# Side-chain substitutions in a minibinder against 2-methylcitrate dehydratase PrpD

The binder covered a largely hydrophobic surface on PrpD, a 2-methylcitrate dehydratase from Acetobacteraceae, formed by neighbouring helices and their loops. All structures and binding effects described here, however plausible, were computed rather than measured.

Target sequence: MTSIHTALDSLRGIMSQHGLRHADIASVEVGCGHMTHVHTAWPYRPEGITSAQMNLFFGLGLIATGGSVGAGDFTEARLRDPLILDFIRRVSAHEDAELEAMGPEYRHACRMVVTTRDGRRLPHEELRRRGSPENPVTFAELEAKFRANLAGLLSEGEMRTVVDAVGDFETLRDVGPVVAVLSKPRPHAPSRRDAA

Starting binder, 79 residues: NDDDDRRRRRLRLLLQAALLNFFAELVLNPDDGPSPEELVERAFERAREIAGERDPDDEEEEAIERFRRFLYRLARALQ

Backbone model:
Amino acid sequence: MTSIHTALDSLRGIMSQHGLRHADIASVEVGCGHMTHVHTAWPYRPEGITSAQMNLFFGLGLIATGGSVGAGDFTEARLRDPLILDFIRRVSAHEDAELEAMGPEYRHACRMVVTTRDGRRLPHEELRRRGSPENPVTFAELEAKFRANLAGLLSEGEMRTVVDAVGDFETLRDVGPVVAVLSKPRPHAPSRRDAA
Amino acid sequence: NDDDDRRRRRLRLLLQAALLNFFAELVLNPDDGPSPEELVERAFERAREIAGERDPDDEEEEAIERFRRFLYRLARALQ
């Protein structure tokens, strides 16, 4: 499951950034490391929920046609959804030798090219699994991801409250301000935001 | 020494990542969200993906386990 998340995020991002719907996409090419390719990029067959949860192509189909991948999105009806199956036929995957050569700390790295039906070629690359001793992730990068995930759900002041508390959590003696932010009723939060 | 400092920084980053992921999950899944145990597991799974995988020593593992128990209690208090 986690090994395909980089590709899912990449497709969601490309579609959001360029205002694409699944019908606008002619093809998707995915480059990934060896283990990701072997474990997830087998031809999709609607044979069961557990199998679908591990399949790269089905996951991309869910993103393209519904925009989310959660436990409730894996139903028997969705396994055979004609829109998903049609999108899957437009996706191909390969082992990317450059990504594989980068080593195990980049095992989740993904390259993607979305080709639109009007002929635009939209490349994307995500290498953020650089948490090795030689290339450590920074707190600023963690903050950026948190802000992106919660955009539109928390105000800037609320974001700052949580981020500051986490950035100095060893000296935090009162979690009350963070609890207050997290306990507020949200007007609308049935799932993730429509756009990613 | 320098090796100890590097290990402490990596552990700190892992815990910070887990905490941010935990808070994000709470905001994103307010009604039919994961159980407290599932929230904690997701938080650390994603933190290792972000902060990098490493083999913790016994002291680091104990600190991680104490922090997991803290997040569990926090998740129960916030549900």

The binder's first helix made most of the contacts, running from the target's F169 and E170, across L142, F146 and V166, to L150, L153 and L154. Each trial was built on and compared with the best design so far, called the template.

## Trial 1: I50L

I50L made no predicted difference to binding. In the binder's second helix, isoleucine had rested against the target's V137 and L142, whereas leucine only grazed them, along with R130 and G131. Close packing here appeared dispensable, and the template was kept.

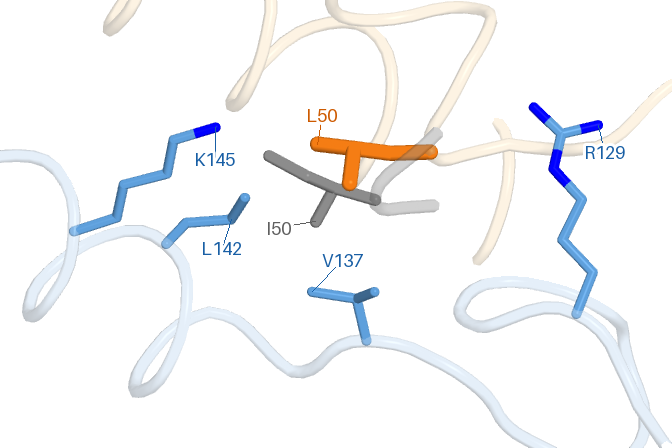
I50L near target R129, V137, L142 and K145, with the old side chain gray, the new one orange and target residues blue. The close-ups each come from a single predicted structure, whose polar contacts are dashed; some don't hold up in repeat predictions, and the text doesn't count them.

## Trial 2: R6N

R6N left the modelled stability of the complex essentially unchanged. Neither side chain at this position, early in the first helix, held a lasting contact with the target. The binder's L13 picked up target T138 and F139 without evident benefit, and the substitution was dropped.

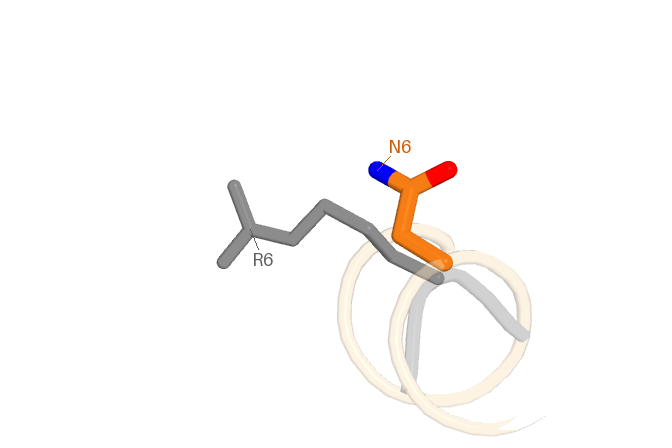
R6N, with the old binder laid onto the new pose and no target residue close enough to draw.

## Trial 3: A63Q

A63Q improved predicted affinity and entered the template. Neither alanine nor glutamine at this third-helix position steadily engaged the target. Elsewhere, the binder's L19 gained target F169 while its A24 lost L150, an exchange that did not clearly explain the improvement.

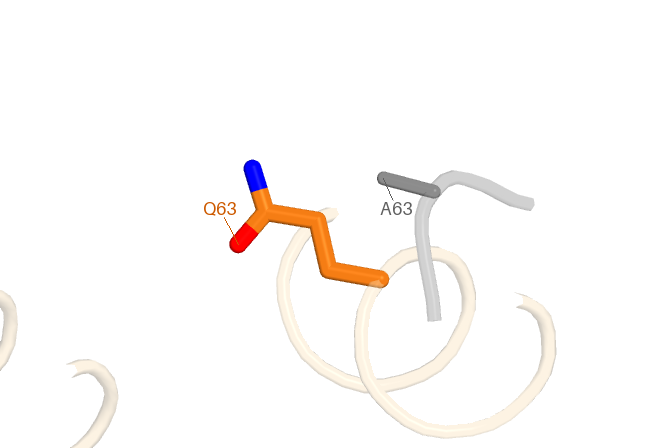
A63Q, with no target residue close enough to draw.

## Trial 4: R12K

All told, the R12K variant was predicted to bind about as well as the template, which was kept. Lysine preserved this first-helix position's packing against target F169 and E170 and its salt bridge to E170. It lost the arginine's hydrogen bond to the target's G167 backbone, suggesting that this bond was expendable.

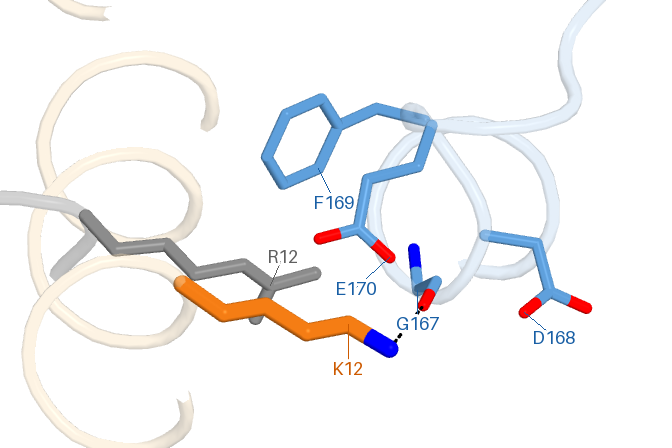
R12K beside target G167, D168, F169 and E170.

## Trial 5: L20F

L20F made the design bind better in the prediction and was carried forward. In the middle of the first helix, leucine had lain against target L142, F146 and V166. Phenylalanine retained these and also reached F139, E143 and V163. The larger ring probably filled the hydrophobic hollow between the target's helices more completely.

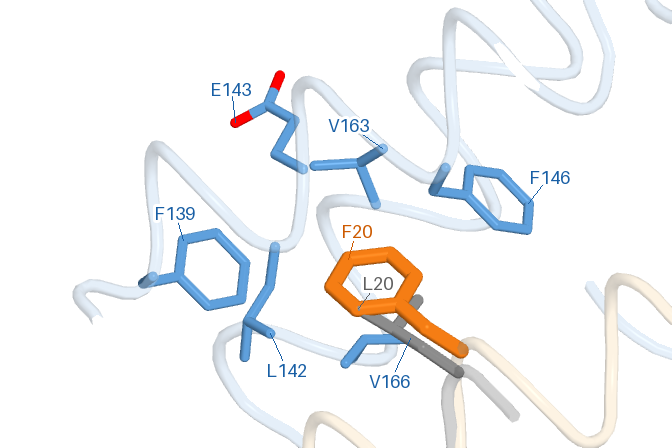
L20F among target F139, L142, E143, F146, V163 and V166.

## Trial 6: F23S and D31E

F23S with D31E greatly destabilized the modelled complex, and both were discarded. The first-helix phenylalanine had covered target V162, V166, V178 and L182, whereas serine touched only F146. In the following loop, E31 met target S191, where aspartate had made no regular contact.

The binder also shifted, and its R12 lost target G167, F169 and E170. Placing a small polar group on a hydrophobic patch was the likelier cause, although neither substitution was tested alone.

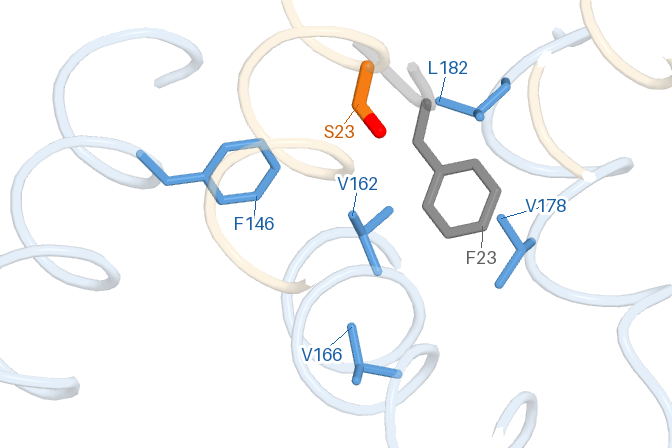
F23S with target F146, V162, V166, V178 and L182.

## Trial 7: R12Q and V27D

R12Q with V27D sharply weakened predicted affinity, and the template stood. The variant could not be placed reliably on the target, so its contacts were unknown. Glutamine removed the charge that had paired with target E170, while aspartate put a charge where valine, late in the first helix, had nestled among target L150, L153 and L154. Burying a carboxylate among leucines is usually costly, but either change could have contributed.

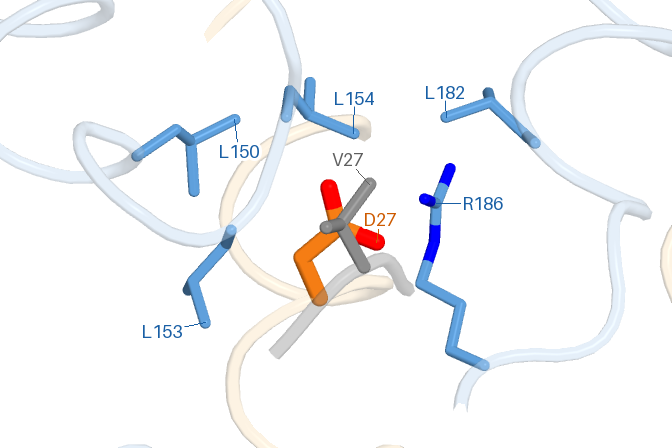
V27D with target L150, L153, L154, L182 and R186.

## Trial 8: L26R and R54L

The variant carrying L26R and R54L was predicted to bind more strongly and became the template. L26, in the first helix, had only brushed target L182, as the loop residue R54 had brushed P133. Neither replacement made a persistent contact.

Elsewhere, the binder's F23 gained target F146 and its F70 gained V175, while its R42 approached the like-charged target R193. The added packing may have helped, but the gain could not be assigned to either substitution.

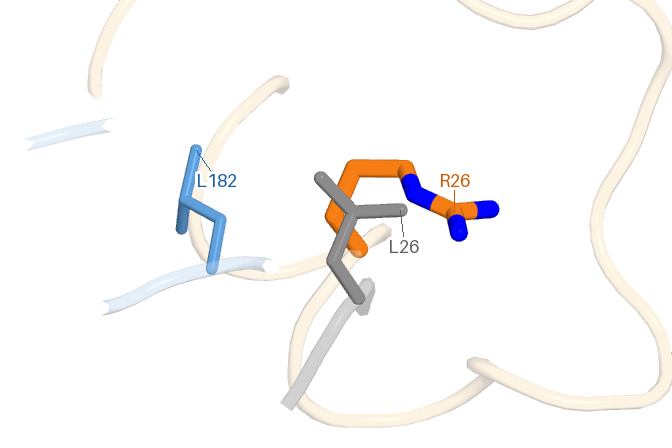
L26R near target L182.

## Trial 9: L13I and Q16F

L13I with Q16F made predicted binding far worse, yielded no trustworthy pose and was rejected. In the template's first helix, L13 lay on target V137, T138 and L142, while Q16 lay on F139, V166 and F169 and hydrogen-bonded to the V166 backbone. Phenylalanine could not supply that bond and may have been too bulky, and the branching of isoleucine may have disturbed the packing. The two effects were not separated.

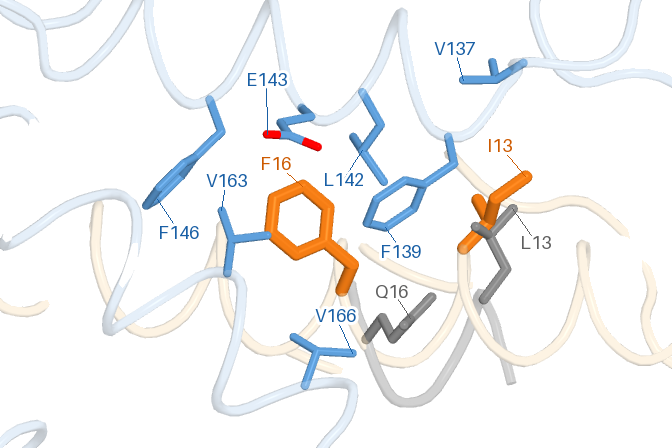
Q16F and L13I with target V137, F139, L142, E143, F146, V163 and V166.

## Trial 10: I50T

I50T left the computed complex about as stable as before and was not retained. Isoleucine had contacted target V137, while the smaller, polar threonine merely skimmed G131, V137, L142 and K145. Together with I50L, this suggested that the position contributed little.

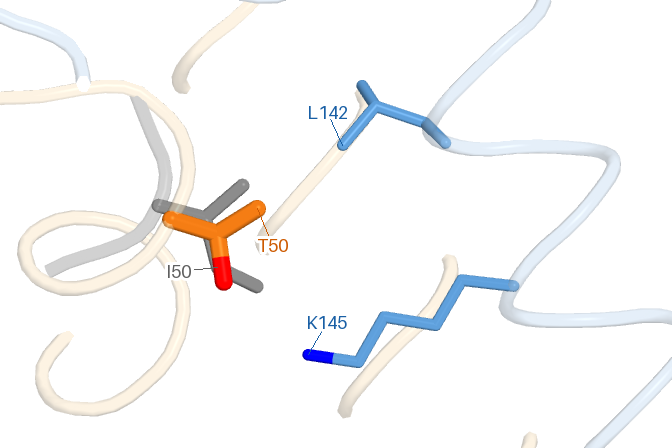
I50T near target L142 and K145, with the old binder laid onto the new pose.

## Trial 11: Q16R and I50L

Q16R with I50L left predicted affinity about level, so the template was unchanged. Like glutamine, R16 lay against target F139, V166 and F169, but it hydrogen-bonded to the backbone of G167 instead of V166 and formed a salt bridge with E170. L50 lost the isoleucine's contact with target V137.

The pose moved, and the binder's R12 let go of target G167, F169 and E170. R16 appeared to take over that role, which could explain the even result.

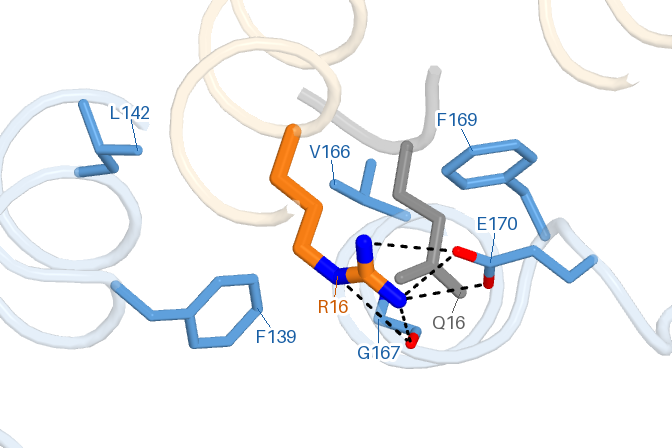
Q16R with target F139, L142, V166, G167, F169 and E170.

## Trial 12: R10F and L78M

Overall, the R10F and L78M variant was expected to bind no differently, and it was set aside. In the first helix, F10 reached target S132 and P133, where arginine had held no stable contact. At the end of the third helix, methionine covered target V179 and L182 as leucine had. The pose shifted and the binder's F70 lost target V175, so the added aromatic contact brought no net gain.

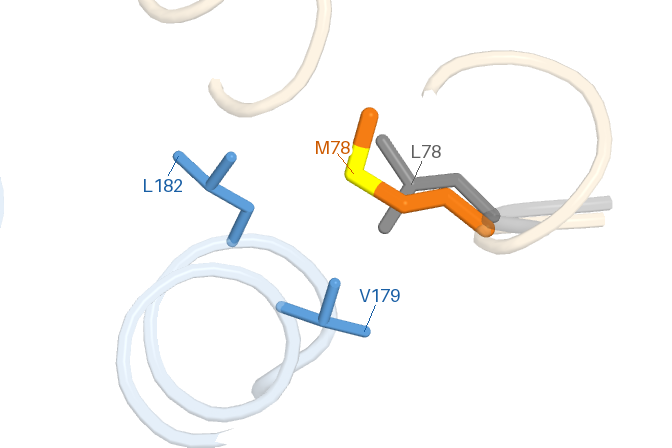
L78M against target V179 and L182, with the old binder laid onto the new pose.

## Trial 13: L15K and D32E

L15K with D32E made no appreciable difference to predicted binding, and neither was kept. Lysine maintained the first-helix leucine's contact with target F169, probably through the aliphatic part of its side chain. In the loop, E32 touched target R192, whereas aspartate had had no consistent partner. The binder again settled in a shifted pose.

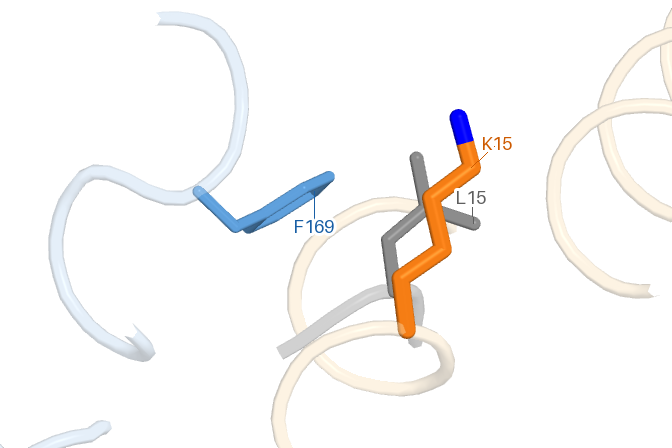
L15K beside target F169.

## Trial 14: R10V

R10V neither stabilized nor destabilized the modelled complex noticeably, and the template remained. Valine made only glancing contact with target P133, where arginine had lacked a steady partner. As with R10F, a hydrophobic group at this edge of the interface seemed to offer little.

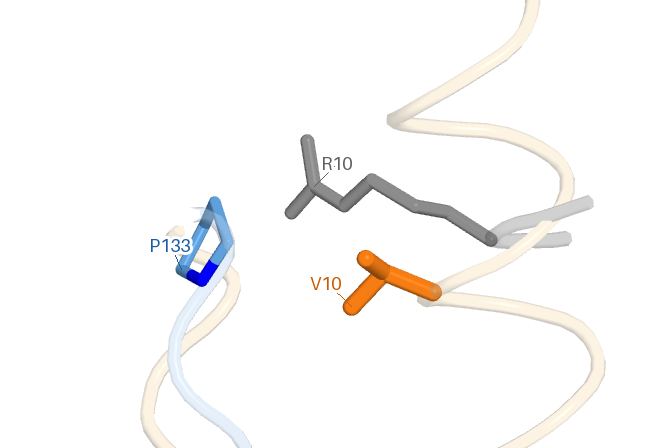
R10V near target P133.

## Trial 15: F23V and A24I

F23V with A24I improved predicted affinity, and both joined the template. V23 kept the phenylalanine's contacts with target F146, V162 and L182 but gave up V166 and V178. Next to it in the first helix, I24 extended from target F146, the alanine's partner, to N149 and L150. The binder's F20 also gained target V162, and its F22 gained L182.

The pair appeared to redistribute hydrophobic bulk favorably, although their separate contributions were unknown. Unlike serine in trial 6, valine kept position 23 nonpolar, and an aromatic ring there was evidently not essential in this setting.

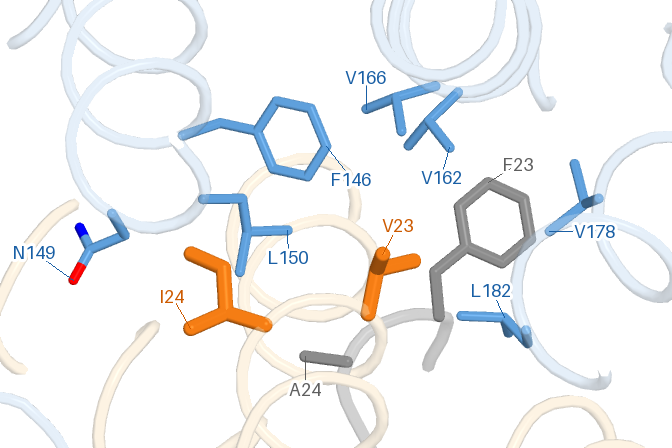
F23V and A24I with target F146, N149, L150, V162, V166, V178 and L182.

## Trial 16: A17G and L28Q

All told, the A17G and L28Q variant was predicted to bind more weakly, and it was discarded. Glycine removed the methyl group that had sat against target L142, leaving only faint contact. At the end of the same helix, Q28 preserved the leucine's contact with target L150 and added a hydrogen bond to the N149 backbone.

The binder's R12 lost its packing against target F169 and E170, and its L13 lost V137. Glycine may have loosened the helix, but a cost from the more polar Q28 could not be excluded.

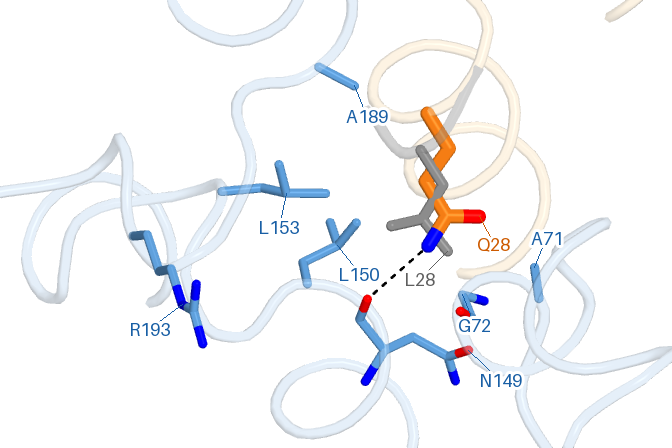
L28Q with target A71, G72, N149, L150, L153, A189 and R193.

## Trial 17: D58A and R66A

D58A with R66A had no clear effect on predicted binding, and the template was retained. Neither third-helix position engaged the target consistently before or after, suggesting that these charges mattered little to the interface.

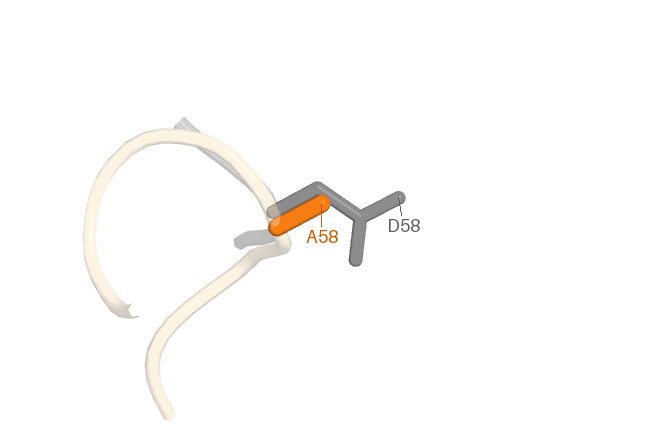
D58A, with no target residue close enough to draw.

## The best design and what the target favors

The best design came from trial 15 and carried L20F, F23V, A24I, L26R, R54L and A63Q. It was predicted to bind far better than the starting binder, with a confidently modelled interface.

Final binder: NDDDDRRRRRLRLLLQAALFNFVIERVLNPDDGPSPEELVERAFERAREIAGELDPDDEEEEQIERFRRFLYRLARALQ

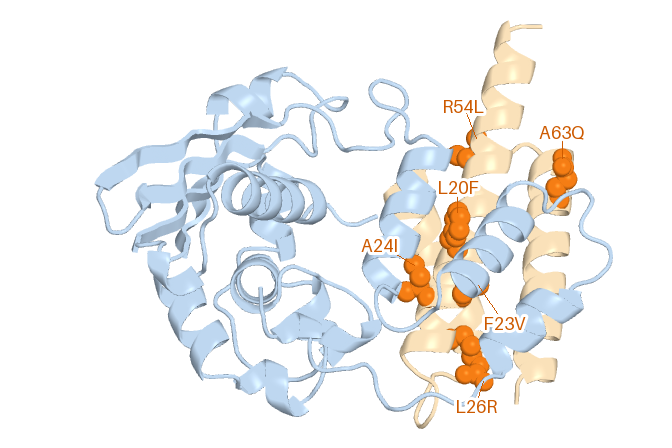
The whole final complex, with the target pale blue, the binder pale orange and side chains that differ from the start shown as orange spheres.

The predictions favored a continuous hydrophobic face on the binder's first helix. The clearest preference was for a large aromatic residue at position 20, between target F139, L142, F146 and V166. Branched nonpolar residues suited positions 23, 24 and 27, covering target F146, L150, L153, L154, V162 and L182. The binder's L13, A17 and L28 extended this face, supported by F67, F70 and L78 in the third helix.

Near target V166, G167 and E170, the models favored a positive charge at binder position 12 and a flexible hydrogen-bond donor at 16. Positions 6, 10, 15, 50, 58 and 66 tolerated the changes tried. Q63, R26 and L54 arrived with predicted gains that their own contacts did not explain.

The predictions argued against small polar or charged residues at 23 and 27, an aromatic ring at 16 and glycine at 17, though each was tested only alongside another substitution.